Side-chain substitutions in a nanobody against a barstar domain-containing protein

The target is a barstar (barnase inhibitor) domain-containing protein from Actinomycetes: MGTTEQAVEQARSAGAYAHVIDGSELVSKRTMLDAIAAQLSFPEWAGRNLDALYDCLIDLSWLPRGEHVLVWSNHRVLAEHDPKAYRGIGSVLVAAAQESGERVFRAVCTTD

The starting nanobody, numbered sequentially rather than by an antibody scheme, is: EVQLVESGGGLVQAGGSLRLSCVASGITLYDSILAWYRQPPGNERDWVATIFGDFTRYADSVKGRFTVSRDNAKNTLYLQMNSLEPEDTATYYCWDYDKKIWGQGTLVTVSS

Backbone model:
């Protein structure tokens, strides 16, 4: 069982909703933002920028109540191709995961 | 059964160094969001450092002196503390944002 499958199983066994993005082709800020927005079903009006990403991740009101875990596989692809975007995305995911509420965002990254 | 256990604290002179460890048991440390916090005597817990994948971030008060790292093979989070100051005196805790668990803490005392 790969580390991505293990992360998904751990999230689900804890009662969380697991949301997997395949990082193998996410090579830029735009592709990463698009993948997150698609996987977490962001509203059509949500901007494609880091501020909008943060606002959506601390909201999540369009999703069921509970914990929502983003599982980001092959995360180093972005680190290699767009290090500035990697830091920006990392900063937002970390910041959003610190918030609390009826919908709680969490993040895990994996290398497979 | 899920635990985080900090160690490596102790008494050290100002200007000295310590390396703290946080060992996870009952879980495997994937590249979840992990952090170090500290609680000075009589005060609230203050954020120190965070690691998520290859992303790290530090409180302004510790930048350049502290380094957070992890060794997934040993299921361990580290905090290397250099150039210690009396104001760094605190109980240090590790925190796992994915599992929402705290360690028991390890006391660091920095004498002038």
């Amino acid at each position: 069982m790969g580390t991505t499958e293990q992360a998904v199983e751990q999230a689900r066994s804890a009662g969380a909703y697991a949301h997997v993005i395949d990082g193998s082709e996410l090579v830029s800020k735009r592709t990463m933002l698009d993948a997150i927005a698609a996987q977490l079903s962001f509203p059509e009006w949500a901007g494609r920028n880091l501020d909008a990403l943060y606002d959506c991740l601390i909201d999540l009101s369009w999703l069921p109540r509970g914990e929502h875990v983003l599982v980001w596989s092959n995360h180093r692809v972005l680190a290699e191709h767009d290090p500035k975007a990697y830091r920006g995305i990392g900063s937002v995911l970390v910041a959003a995961a610190q918030e609390s509420g009826e919908r709680v965002f969490r993040a895990v990254c994996t290398t497979d | 059964e899920v635990q985080l256990v900090e160690s490596g604290g102790g008494l050290v002179q100002a200007g000295g160094s310590l390396r703290l460890s946080c060992v996870a048991s009952g879980i495997t440390l994937y590249d979840s969001i992990l952090a170090w916090y500290r609680q000075p005597p009589g005060n609230e817990r203050d954020w120190v450092a965070t690691i998520f994948g290859d992303f790290t971030r530090y409180a302004d008060s510790v930048k350049g002196r502290f380094t957070v790292s992890r060794d997934n093979a040993k299921n361990t989070l580290y905090l290397q503390m250099n150039s210690l100051e009396p104001e760094d005196t605190a109980t240090y805790y590790c925190w796992d944002y994915d599992k929402k668990i705290w360690g028991q803490g390890t006391l660091v005392t920095v004498s002038s």

All structures, gains and losses described here are computational estimates, not measurements.

Variant 1 changes the binder from G to R at position 53, F to W at 55 and D to N at 98. G53 grazes target H75, Y86 and C109, F55 lies against helical R87, G90, S91 and V94, and D98 forms a salt bridge with R106. For binding, the combination is predicted to be strongly detrimental. R53 and W55 both reach target C109, the salt bridge disappears and the nanobody shifts, possibly to accommodate the added bulk. The starting sequence remains the working design.

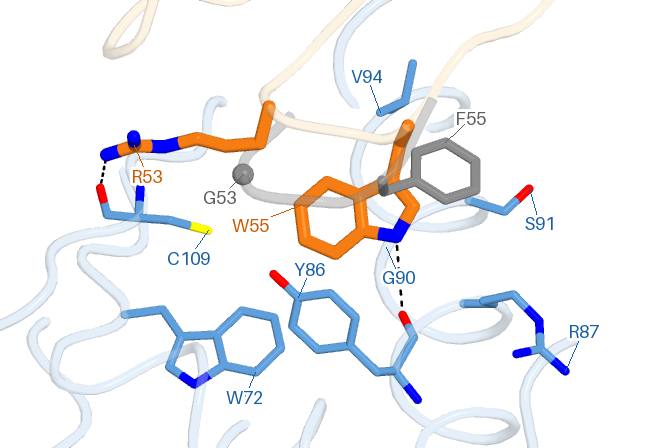
Substitutions at binder positions 55 and 53 beside target W72, Y86 and C109, with old side chains gray, new ones orange and target residues blue. Dashes in these pictures mark polar contacts in a single prediction; a bond that most other predictions lack is treated as absent in the text.

Variant 2 substitutes D to E at position 54 and R to Y at 57. D54 pairs with target R76 and hydrogen-bonds through its backbone to Y86, while R57 only brushes S91. The modelled result looks like a large step backward. No reliable binding arrangement emerges, so contacts cannot explain the loss.

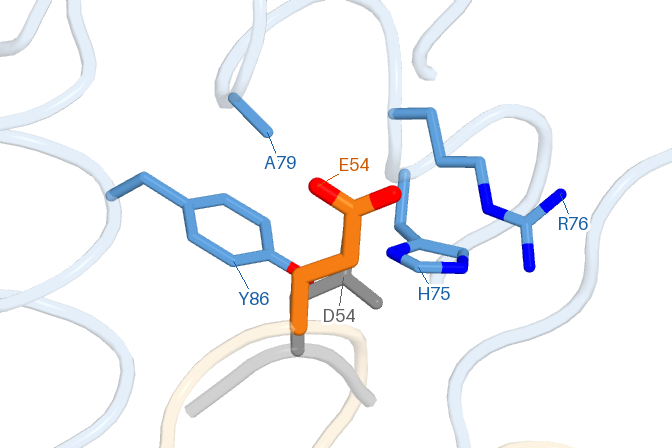
D to E at position 54, with target H75, R76 and Y86.

Variant 3 carries G to F at position 53, R to T at 57 and K to E at 100. The first two sites scarcely meet the target, whereas K100 forms a salt bridge with target E67. The predicted interaction loses much of its strength against the working design. Its geometry is uncertain, although charge reversal near E67 could contribute.

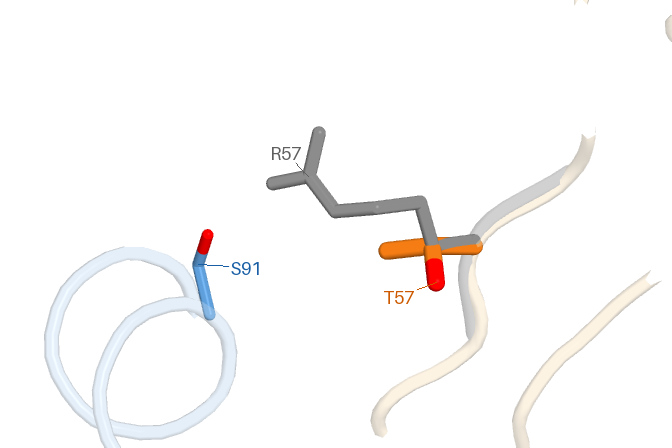
R to T at position 57, overlaid on the working design's pose beside target S91.

Variant 4 combines D to N at position 31, Y to I at 97 and D to N at 98. D31 makes a backbone hydrogen bond with target C109, Y97 hydrogen-bonds to Q98, and D98 pairs with R106. In this binder, the set boosts predicted binding, and all three substitutions are carried forward. N31 keeps the backbone bond, I97 rests against target A97 and Q98, and N98 contacts R106 while hydrogen-bonding to the A107 backbone. These contacts may outweigh the lost salt bridge, but no single substitution can be credited.

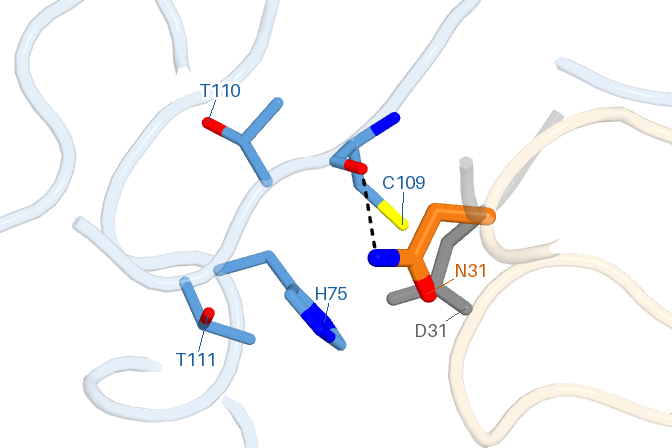
D to N at position 31, with target C109, T110 and T111.

Variant 5 introduces G to D at position 53, near target H75, and F to L at 55, where the ring covers R87, G90, S91 and V94. It shows far poorer computed binding. D53 gains a salt bridge with target R76, but L55 misses S91 and V94, and binder F52 loses target W72 and L93. The new charge pair apparently cannot offset the weaker packing.

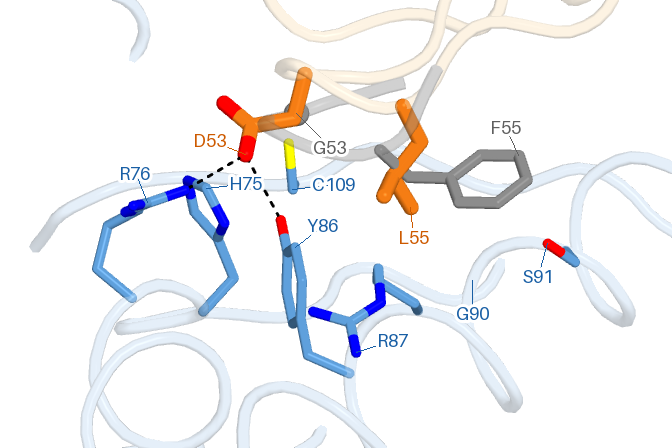
F to L at position 55 and G to D at 53, with target R76, Y86 and R87.

Variant 6 changes Y to W at position 30 and F to Y at 52. Y30 now only skims target T3, while F52 occupies a hydrophobic patch formed by W72, L93, V94, A107, V108 and C109. As far as predicted binding goes, the pair is highly detrimental. The nanobody shifts, W30 meets target G2 and V108, and Y52 hydrogen-bonds to the A107 backbone but loses much of the patch. Binder D54 also loses its salt bridge. The patch may accommodate a hydroxyl poorly.

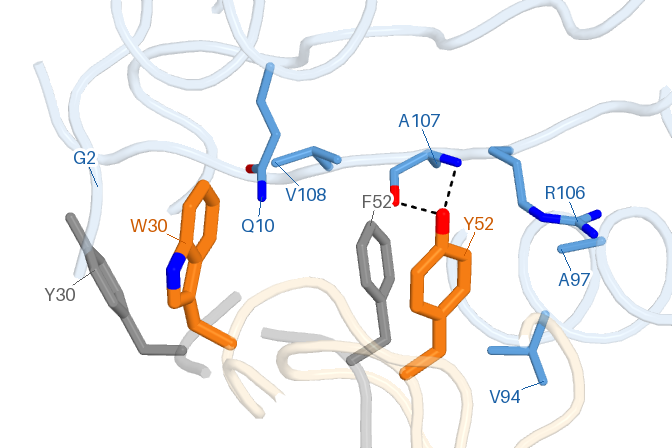
F to Y at position 52 and Y to W at 30, with target G2, V94 and A107.

Variant 7 carries Y to E at position 30, D to S at 54 and N to F at 98. Y30 is peripheral, but D54 pairs with target R76 and N98 bonds to the A107 backbone. The prediction looks like a major setback. No dependable complex is obtained, though neither S54 nor F98 could preserve those side-chain interactions.

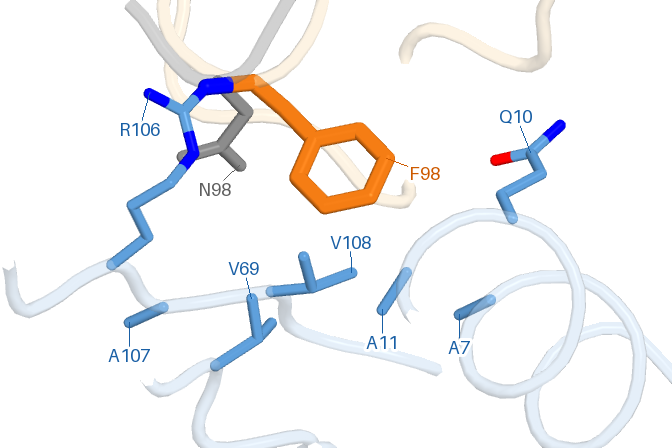
N to F at position 98, with target R106, A107 and V108.

Variant 8 substitutes F to L at position 52, in the hydrophobic patch, and K to H at 99, which lacks a consistent target partner. The modelled interaction loses strength against the working design. Within the patch, L52 retains only target L93 and V94, while H99 just reaches Q10. Leucine probably fills the space less completely than the ring.

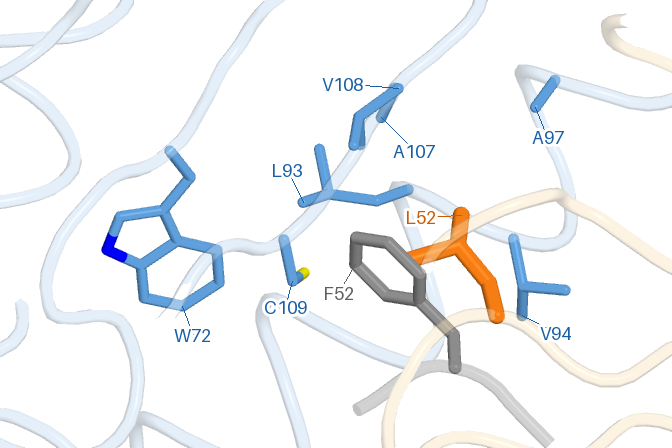
F to L at position 52, with target W72, L93 and V94.

Variant 9 combines F to I at position 52, F to L at 55 and N to I at 98, residues that engage the target's patch, adjoining helix and A107 backbone, respectively. It shows much poorer predicted binding. I52 loses target W72, L93 and C109, L55 contacts only Y86 and G90, and I98 lacks the hydrogen bond. The losses plausibly add up.

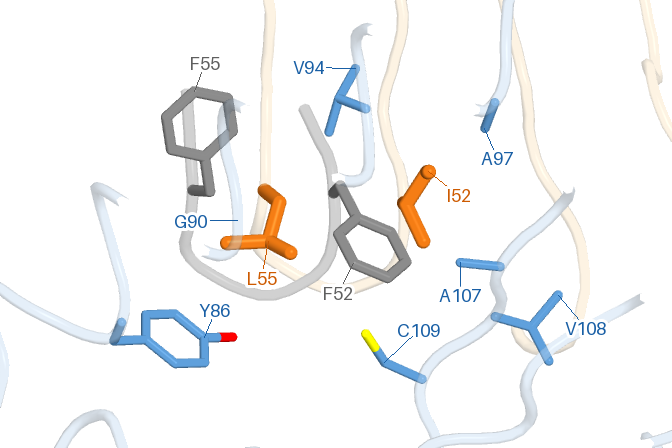
F to I at position 52 and F to L at 55, with target Y86, G90 and V94.

Variant 10 changes Y to E at position 30 and K to Q at 100. Y30 grazes target T3, and K100 now sits near the similarly charged target R106. In this binder, the pair increases computed binding and enters the working design. E30 only brushes target C109 and T111, and Q100 lightly meets R106. Relief of charge repulsion is a possible cause, although the two effects are not separated.

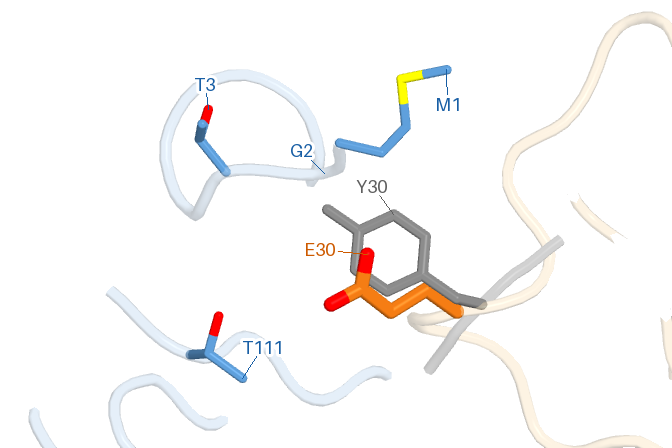
Y to E at position 30, with target T3 and T111.

Variant 11 introduces N to D at position 31, I to F at 33 and N to F at 98. The original residues contact target C109, V94 and A107, respectively. The expected effect on binding is severely detrimental. The nanobody cannot be placed reliably. Since D31 was accommodated in the starting design, the two bulky rings are the likelier cause.

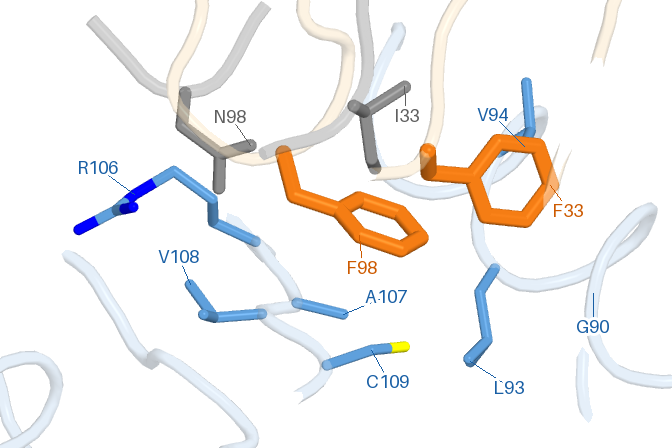
N to F at position 98 and I to F at 33, with target V94, R106 and A107.

Variant 12 carries T to K at position 28, N to F at 31 and R to N at 57. T28 skims target Q10, N31 makes the backbone bond with C109, and R57 has no stable partner. The modelled result looks like an improvement, and all three are retained. K28 hydrogen-bonds to target Q6, F31 trades the backbone bond for packing against T3, Q6, A7, V108 and T110, and N57 grazes R87. A ring bridging the target's first helix and a strand may help, as may the lysine's bond.

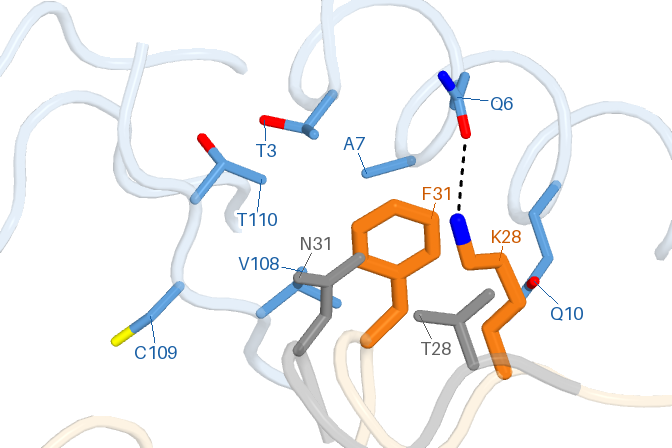
N to F at position 31 and T to K at 28, with target Q6, A7 and V108.

Variant 13 changes F to M at position 52, F to E at 55 and K to T at 99. The rings flank target V94, while K99 barely reaches Q10 and A14. The predicted interaction is far weaker than that of the working design. No trustworthy structure results, but losing both rings and adding charge probably undermines the hydrophobic contact.

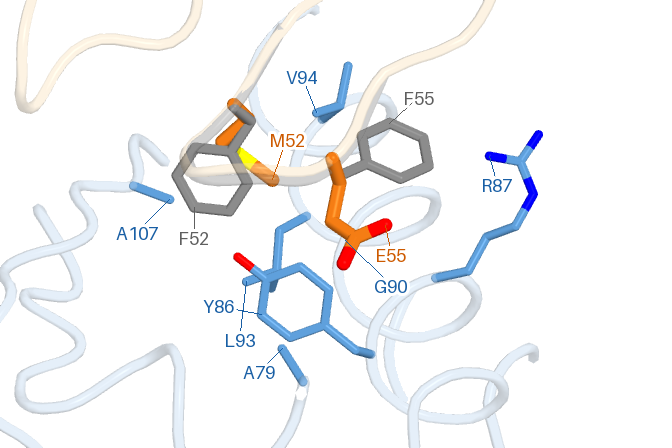
F to M at position 52 and F to E at 55, overlaid on the working design's pose beside target Y86 and V94.

Variant 14 substitutes G to T at position 53, near target H75, and D to W at 54, the partner of target R76. In this binder, the pair sharply reduces predicted binding. The new contacts are unresolved. Tryptophan cannot form the salt bridge, and either substitution might crowd the loop.

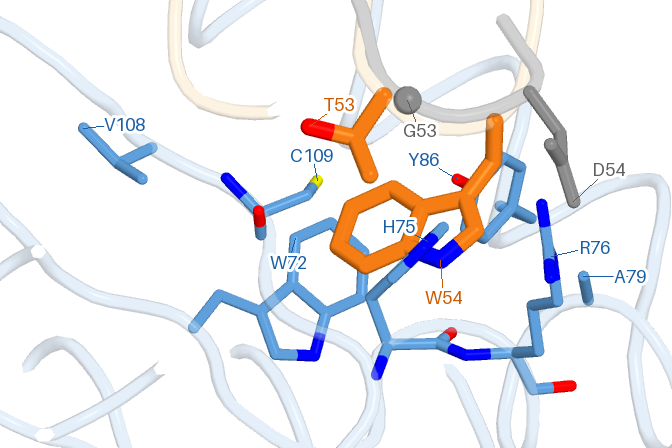
D to W at position 54 and G to T at 53, overlaid on the working design's pose beside target H75 and R76.

Variant 15 combines F to V at position 52, D to I at 54 and Q to L at 100, which contact the target's hydrophobic patch, R76 and R106, respectively. It shows far poorer computed binding. Its placement is uncertain, but valine probably underfills the patch, and isoleucine offers R76 no countercharge.

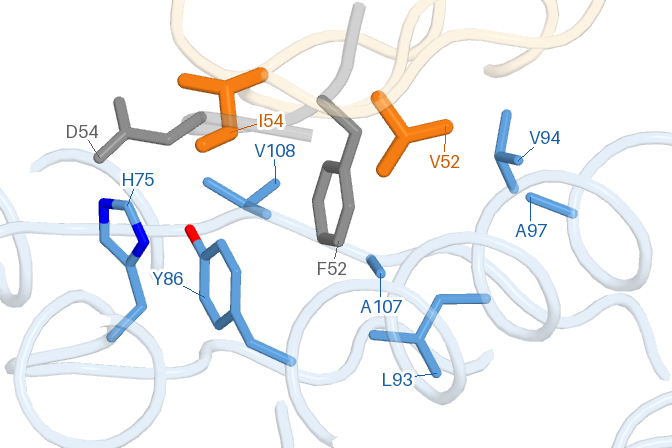
F to V at position 52 and D to I at 54, with target Y86, L93 and V94.

Variant 16 changes F to K at position 55 and T to I at 56. F55 covers the target helix from R87 to V94, and the T56 backbone hydrogen-bonds to R87. For predicted binding, the pair is strongly detrimental. K55 bonds to target S91 but loses V94, I56 disengages, and binder F52 loses target W72. A polar bond seems a poor replacement for aromatic packing here.

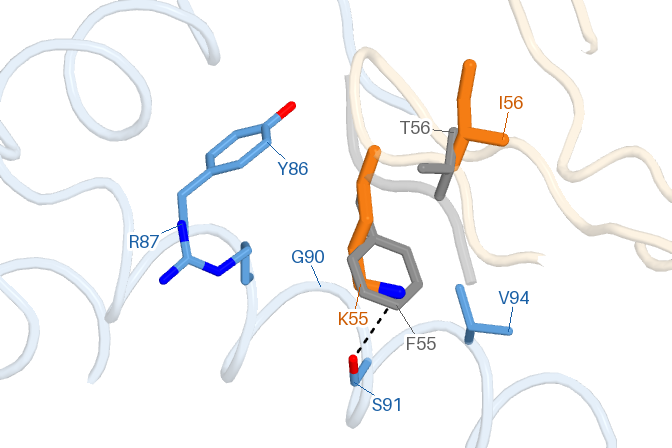
F to K at position 55 and T to I at 56, with target R87, S91 and V94.

Variant 17 carries F to I at position 52 and F to H at 55, replacing both rings around target V94. The prediction looks like a large step backward. No well-defined complex emerges, and the smaller, more polar histidine may compound incomplete packing by isoleucine.

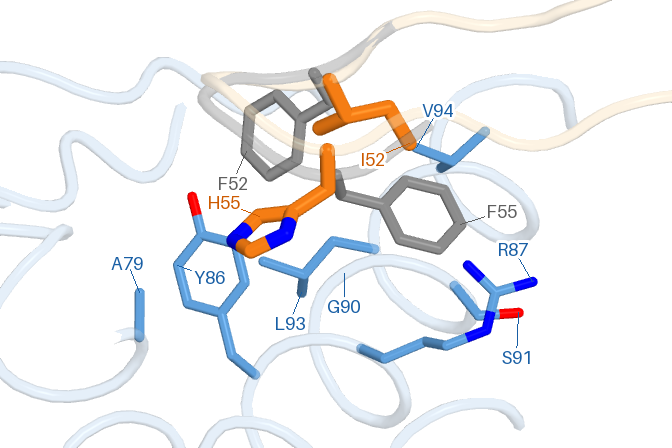
F to I at position 52 and F to H at 55, overlaid on the working design's pose beside target G90, L93 and V94.

Variant 18 introduces G to E at position 53, F to L at 55 and I to L at 97. G53 borders target H75, F55 lies along the helix, and I97 contacts A97, Q98 and R106. The modelled interaction loses considerable strength against the working design. Without a reliable structure the cause is unclear, although the first two substitutions resemble variant 5.

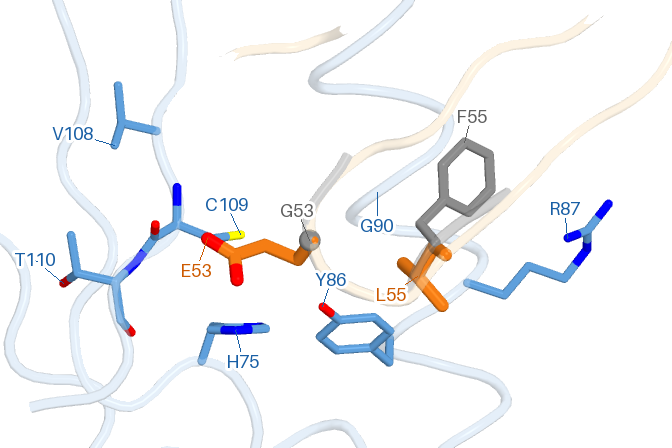
F to L at position 55 and G to E at 53, overlaid on the working design's pose beside target H75, Y86 and R87.

The best design combines variants 4, 10 and 12 and is predicted to bind far better than the starting nanobody: EVQLVESGGGLVQAGGSLRLSCVASGIKLEFSILAWYRQPPGNERDWVATIFGDFTNYADSVKGRFTVSRDNAKNTLYLQMNSLEPEDTATYYCWDINKQIWGQGTLVTVSS

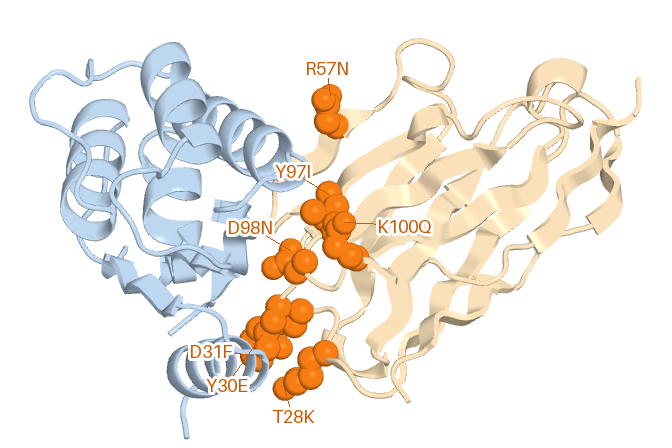
The final complex, with the target pale blue, the binder pale orange and side chains that differ from the start as orange spheres.

The predictions favor an interface centered on CDR2, with phenylalanine at 52 in the target's hydrophobic patch, phenylalanine at 55 against the helix bearing G90 and V94, and aspartate at 54 opposite R76. Binder I33 and T50 add packing around target V94, and glycine appears preferable at 53. Every variant altering positions 52 to 55 fares worse, although each carries several substitutions, so individual preferences remain inferences.

The computed gains come from around this core. In CDR1, they accompany a hydrogen-bond donor at 28 near target Q6 and an aromatic ring at 31 between A7 and V108. In CDR3, they accompany isoleucine at 97 against target A97 and Q98, an amide at 98 bonding to the A107 backbone, and a neutral residue at 100 beside R106. The predictions argue against resizing or adding polarity to the two central phenylalanines, adding a side chain at 53, replacing D54, or placing a bulky hydrophobic residue at 98.